Student: This site on the minor capsid protein of a Bacillota bacterium mixes aromatic and aliphatic side chains with charged ones. How can a helical minibinder cover the oily surface without leaving charges stranded away from water?

The target is: MSKGFTVTANIDIPVHLKRIHNDAFWKFAANEWKRLYTPWVPYRTGTLSQQTTITPGEISHTVPYAYKTYNGIGMHFRKNKHPLASAEWDKAAEPSQKGKLIDAMQNYVDSGRLKL

The starting binder is: QLSRRQKKKYLRLIIVAFFYKAMLAIRQKFLKALDEDEEEEDYEDEDGEDEEEIKAAMKQKFKAEMEEMQKEIDRLDAELAQ

The two are predicted to dock like this:
Amino acid sequence: MSKGFTVTANIDIPVHLKRIHNDAFWKFAANEWKRLYTPWVPYRTGTLSQQTTITPGEISHTVPYAYKTYNGIGMHFRKNKHPLASAEWDKAAEPSQKGKLIDAMQNYVDSGRLKL
Amino acid sequence: QLSRRQKKKYLRLIIVAFFYKAMLAIRQKFLKALDEDEEEEDYEDEDGEDEEEIKAAMKQKFKAEMEEMQKEIDRLDAELAQ
């Protein structure tokens, strides 16, 4: 039963880094990326950004209107709560947030939570 | 036999690849949903004829974005293979 959309990515991992390919690492990645792009997610009641499920490497926005809001052609978004609100919020967030995602995941590995 | 610096380089590449593959995958699912005419709830507006033009514009926009993302994925995969 699809009530929105799901982002899933499969990554081929070099053998020397095979230990990062686990559920905890990819769940952290998905959760962190969702947190980082949330300021670009349109906000009327907050439900679009709040009703999400996170599984390893996967972010699901579960409200039924997520699909149309993400496509956003011709839409005007309220800016009072999320001044950066945008269609395709993952792409809009990329220029400022991709580096932060990389840093957070490298820190996750460096903190010893992931045994390399 | 990788050094700590090399491990950090590969980790960075893997994370960036994850990022672009995730952005690609969401657009693939949206293109599939548009083709399957998947509407789960009936909203009050029916835009009939304009709906097809909107769908075509969305498809073209997503296909162009996916080509950009695939180029980055190909570059990253080649770098990881070194």
């Amino acid at each position: 039963m699809s009530k929105g959309f799901t982002v899933t990515a499969n990554i081929d991992i070099p053998v020397h880094l095979k230990r990062i390919h686990n559920d905890a690492f990819w769940k952290f990645a998905a959760n962190e990326w969702k947190r980082l792009y949330t300021p670009w997610v349109p906000y009327r009641t907050g439900t679009l950004s709040q009703q999400t499920t996170i599984t390893p490497g996967e972010i699901s926005h579960t409200v039924p209107y997520a699909y149309k809001t993400y496509n956003g052609i011709g839409m005007h978004f309220r800016k009072n709560k999320h001044p950066l609100a945008s269609a395709e919020w993952d792409k809009a967030a990329e220029p400022s947030q991709k580096g932060k995602l990389i840093d957070a995941m490298q820190n996750y590995v460096d903190s010893g939570r992931l045994k390399l | 036999q990788l050094s700590r610096r090399q491990k950090k380089k590969y980790l960075r590449l893997i994370i960036v690849a994850f990022f672009y593959k995730a952005m690609l995958a969401i657009r693939q699912k949206f293109l599939k949903a548009l083709d399957e005419d998947e509407e789960e709830e009936d909203y009050e507006d029916e835009d009939g004829e304009d709906e097809e033009e909107i769908k075509a514009a969305m498809k073209q926009k997503f296909k162009a974005e996916m080509e950009e993302m695939q180029k980055e994925i190909d570059r990253l995969d080649a770098e990881l293979a070194q």

Tutor: The binder's first helix lays hydrophobic residues against target W26, W33 and I102, while its second reaches target Y70, I73, E88 and K91. All structures and outcomes here are computed predictions, not laboratory measurements.

Student: Take the start as our working design, the one to beat. What does F18H+F19N do?

Tutor: It scores far below the start. Binder F18 rests against target residues including I11 and W26, and F19 against target W33, E94 and K98. With polar replacements, the binder has no reliable placement. Losing hydrophobic cover for the tryptophans is a likely cause, though the two substitutions can't be separated.

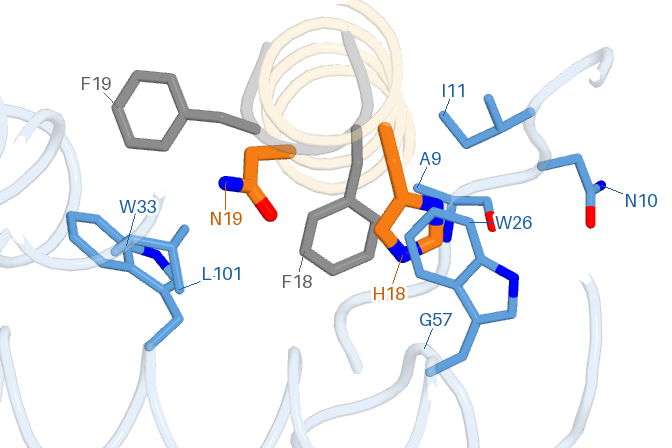
F18H+F19N is overlaid on the earlier pose near target W26 and W33, with old side chains gray, new ones orange and target residues blue. Each close-up shows one of several predicted models, with close polar atoms joined by dashes; only those that persist from model to model count as bonds in the text.

Student: And K21Q?

Tutor: That scores below the working design. Binder K21 hydrogen-bonds to the backbone of target N10 and leans on I11. Glutamine is shorter and uncharged, so it may not reproduce that arrangement, but its pose is too uncertain to tell.

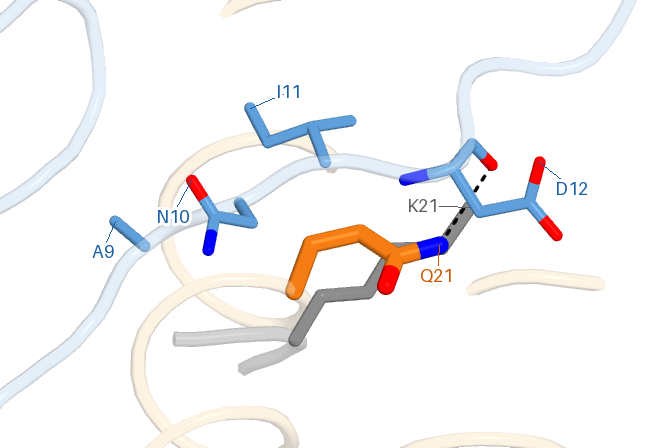
K21Q is shown beside target N10 and I11.

Student: What about reversing a charge with E65K?

Tutor: It also scores below. Binder E65 sits near target E88, a like charge, but forms a salt bridge with target K91. Lysine would swap attraction and repulsion, so perhaps the K91 pairing matters more. No dependable pose is available to confirm that.

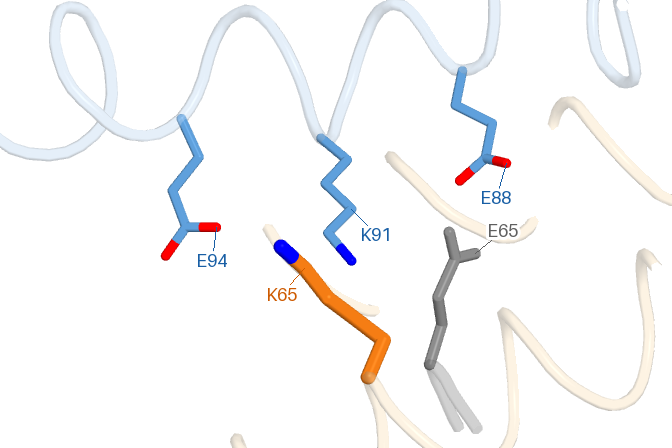
E65K is overlaid on the earlier pose near target E88 and K91.

Student: How does F18I+F30A fare?

Tutor: It scores far above the start and becomes the working design. Binder I18 keeps target I11 and W26 but gives up A9, A29 and G57. Binder A30 touches target Y67 and Y70, where phenylalanine touches Y67 and N71. Elsewhere, binder F19 gains target L101, and binder R12 pairs with target D103. Smaller side chains may let the helix settle better, but neither substitution earns the credit alone.

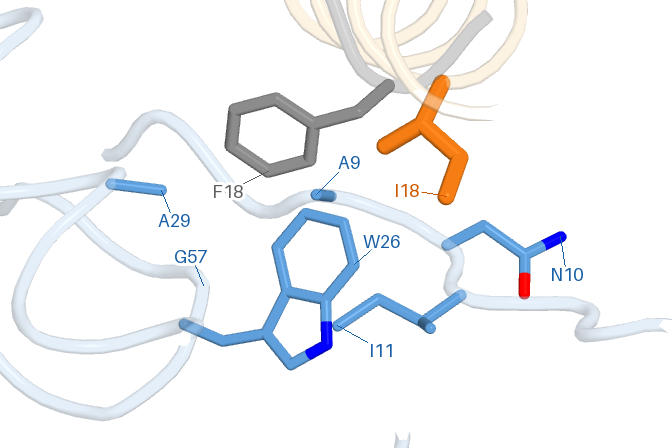
F18I is shown with target I11, W26 and A29.

Student: From there, what happens with F19Y+K55T?

Tutor: The pair scores far below the working design, with no trustworthy pose. Beforehand, binder F19 nestles among target W33, E94, K98 and L101, and binder K55 touches target I73. Burying a tyrosine hydroxyl could be costly, or threonine could unsettle the second helix.

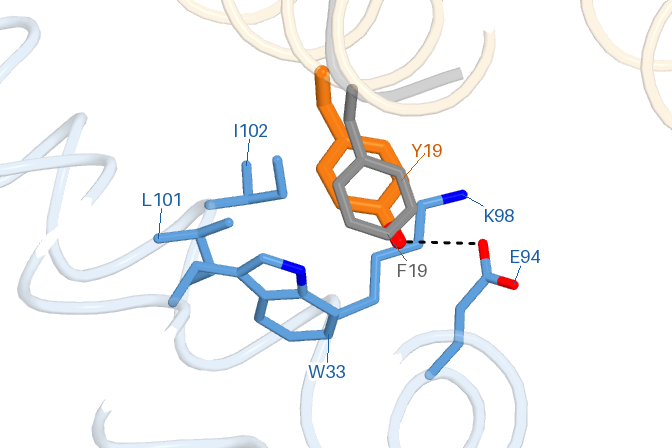
F19Y is shown among target W33, E94, K98 and L101.

Student: What if K29G removes a side chain?

Tutor: It scores about level, so K29 stays. The lysine lies against target Y67, which glycine only grazes. Binder I26 meanwhile trades target Y67 for V7, Y70 and D90, which may compensate.

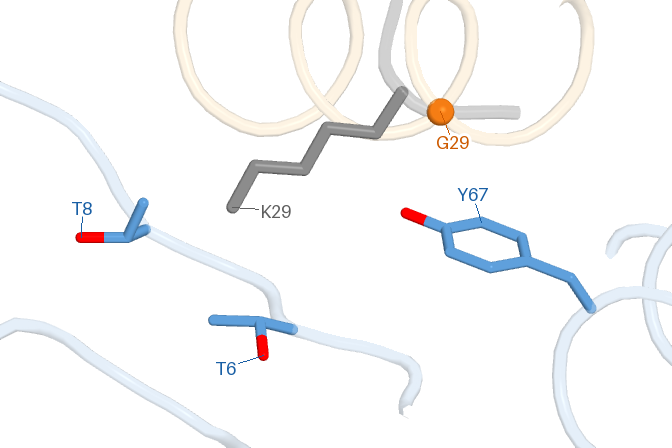
K29G is shown near target T6, T8 and Y67.

Student: And adding rings with L34F+I54W?

Tutor: That design scores below the working one. Binder position 34 moves from target N71 to I73, which position 54 contacts both before and after, and the salt bridge from binder R12 to target D103 disappears. Two large rings may crowd one loop residue.

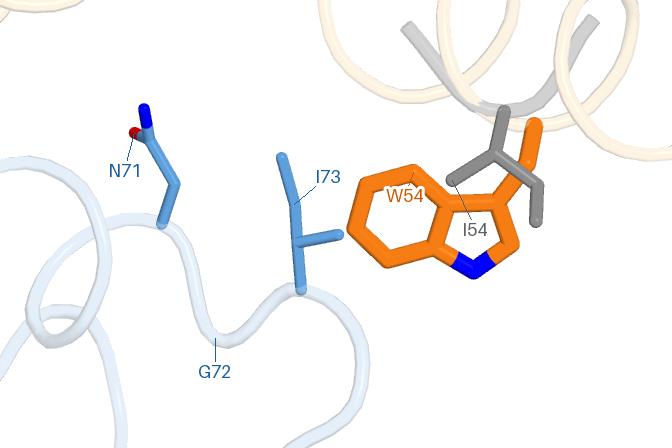
I54W is shown beside target N71, G72 and I73.

Student: L11I only moves a branch. Does that register?

Tutor: Yes, it scores below the working design. Binder L11 touches target I20 and V109, whereas isoleucine touches V109 and L116. Binder K7 also loses target L17 and L116. Branching nearer the backbone seems to fit this hydrophobic patch less well.

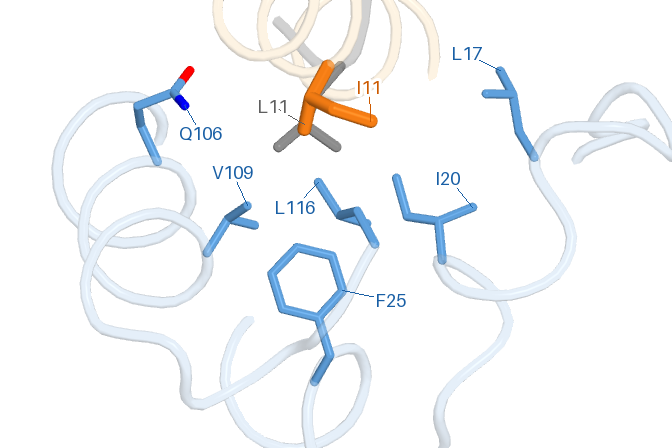
L11I is shown with target I20, V109 and L116.

Student: What does R27E do?

Tutor: It scores far below. Binder R27 hydrogen-bonds to target Y70 and forms salt bridges with E88 and D90. The variant can't be placed reliably, but glutamate would presumably face repulsion from those acids.

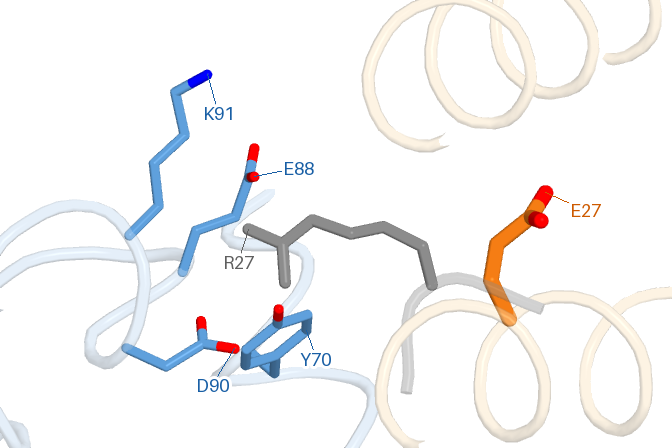
R27E is overlaid on the earlier pose near target Y70, E88 and D90.

Student: How about K7A+K61R?

Tutor: The score is essentially unchanged, and neither is kept. Alanine at binder position 7 retains target L116 but loses L17. Binder R61 preserves the lysine's salt bridge to target E88, though it lies near the positive K91. Conserving the charge may be why it is tolerated.

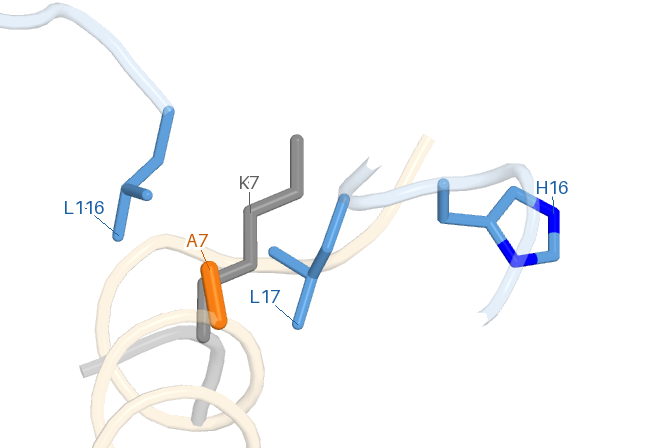
K7A is shown near target H16, L17 and L116.

Student: And L2V, in the binder's opening loop?

Tutor: It scores about even, so L2 stays. Leucine and valine both rest on target H16, suggesting that the shorter side chain does much the same job.

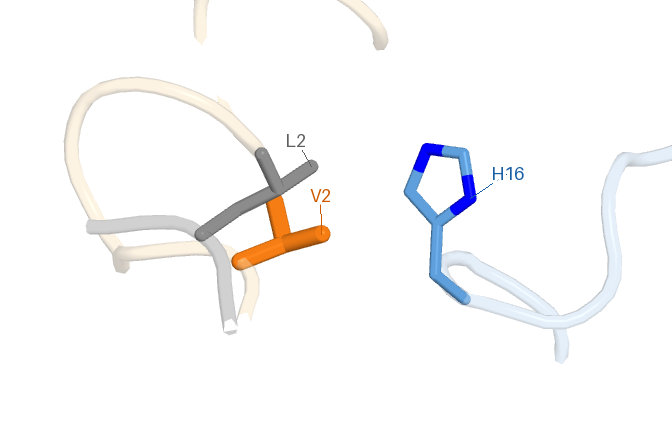
L2V is shown beside target H16.

Student: What comes of A22M?

Tutor: It scores above the working design and replaces it. Binder A22 touches only target A9, while methionine reaches target A29, A30, W33 and G57. Its long, flexible side chain plausibly fills hydrophobic space that alanine leaves empty. The binder also shifts: its I18 gains target F25 and M105, while its K8 loses a salt bridge to target D110.

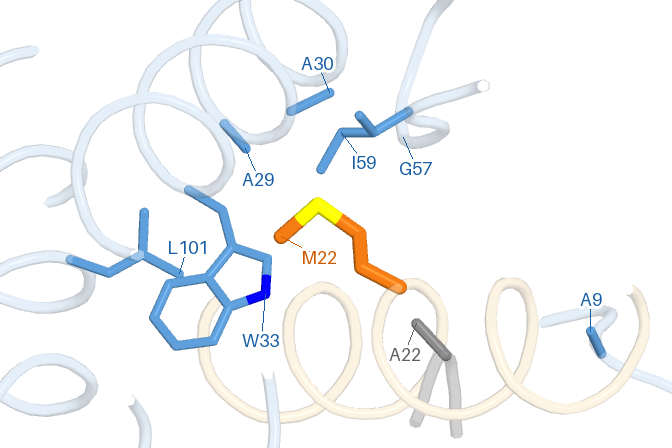
A22M is shown among target A29, A30, W33 and G57.

Student: With M22 in place, what about L2Y+A17K?

Tutor: This scores above the M22 design, and both substitutions carry forward. Binder L2 by now has no stable partner, whereas tyrosine lies against target P14 and H16 as the pose moves again. Rings often pack well against proline and histidine. Binder position 17 makes no lasting contact either way, but a contribution from lysine can't be excluded.

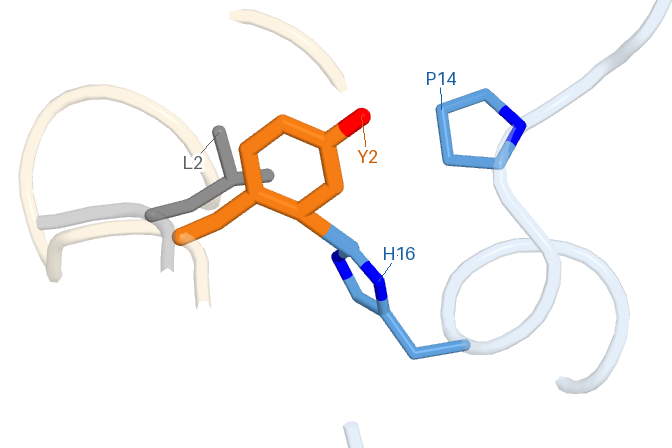
L2Y is shown with target P14 and H16.

Student: What does a new charge do in M23E?

Tutor: It scores on a par with the working design and isn't adopted. Binder M23 contacts target W33 and D90. Glutamate hydrogen-bonds to W33 but sits close to the target's acidic D90 and E94, so gain and penalty may cancel.

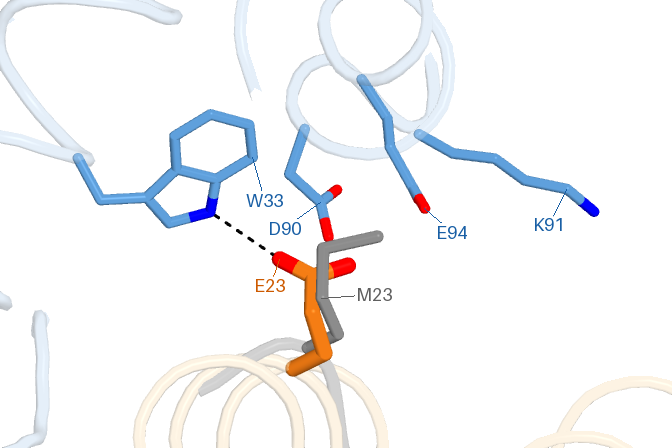
M23E is shown near target W33, D90 and E94.

Student: And K21Q+D37M?

Tutor: Together they score far below the working design. Binder K21 now lies on target W26, and glutamine moves to target N10. Binder position 37 merely brushes the target, at K68 before and N71 after. K21Q alone also scores below its parent, which makes it a suspect, but D37M may add to the drop.

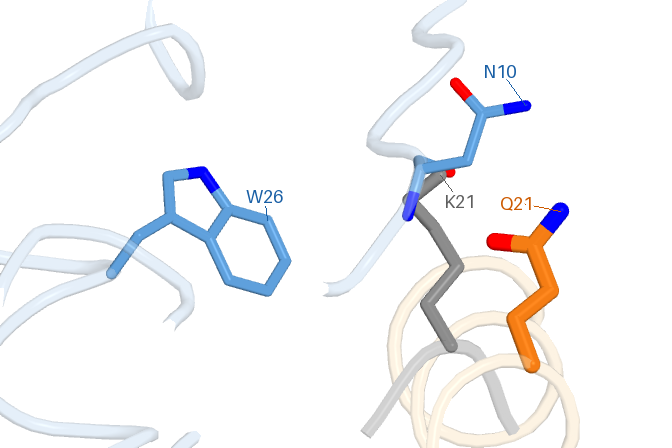
K21Q is shown with target N10 and W26.

Student: How does K7Q+A30Q compare?

Tutor: It scores below. Binder position 7 hardly reaches the target with either residue. Binder A30 touches target Y70 and makes a backbone hydrogen bond to N71; glutamine contacts Y67 and Y70 without that bond. Binder I26 and K29 both lose target Y67, so the longer side chain may be displacing its neighbors.

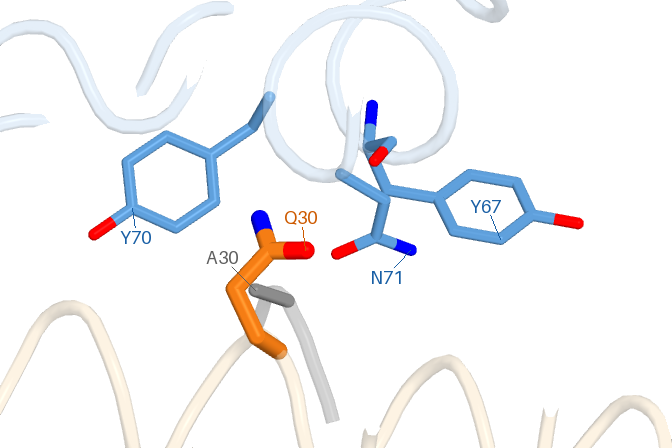
A30Q is shown beside target Y67, Y70 and N71.

Student: What about Y2H+F62A?

Tutor: That scores far below the working design. Binder Y2 covers target P14 and H16, and binder F62 covers target Y70, N71 and E88. Neither replacement holds a stable contact, and the binder shifts. Losing packing at two separate patches probably explains the drop, in unknown shares.

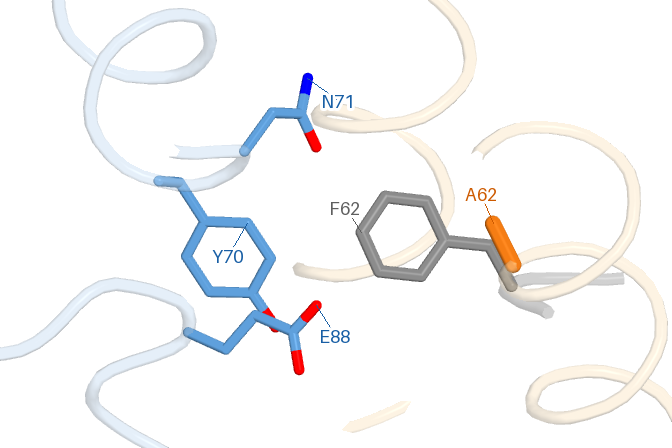
F62A is shown near target Y70, N71 and E88.

Student: So which design is best overall?

Tutor: The one carrying L2Y+A17K+F18I+A22M+F30A, which scores far above the start and has a confidently predicted interface.

Its sequence is: QYSRRQKKKYLRLIIVKIFYKMMLAIRQKALKALDEDEEEEDYEDEDGEDEEEIKAAMKQKFKAEMEEMQKEIDRLDAELAQ

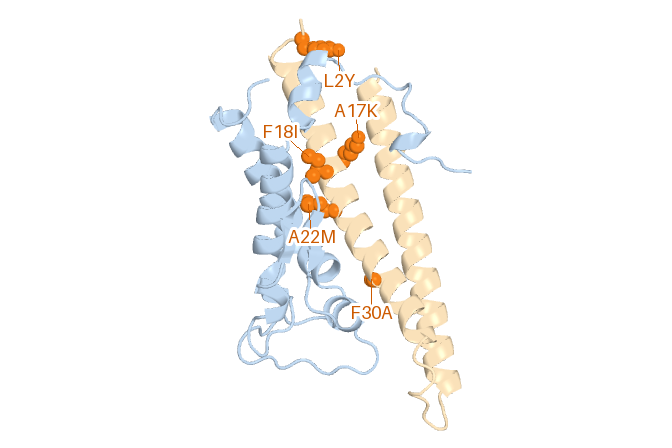
The final complex shows the target in pale blue and the binder in pale orange, with side chains that differ from the start as orange spheres.

Student: What does this target want from a binder?

Tutor: The predictions favor a hydrophobic face with carefully matched sizes. At its center, binder I18, F19 and M22 cover target W26, W33 and their neighbors with a branched chain, a ring and a long flexible chain. Leucine suits binder position 11, and a small residue appears to suit position 30, against target Y70. Farther out, the best design has aromatics at positions 2 and 62.

Among the binder's charges, the predictions favor lysine at 21, arginine at 27 facing target D90, and glutamate at 65 facing target K91. They argue against reversing those last two charges. With the caution due to paired substitutions, they also argue against polar residues at 18 and 19, bulky rings at 34 and 54, and shrinking the aromatics at 2 and 62.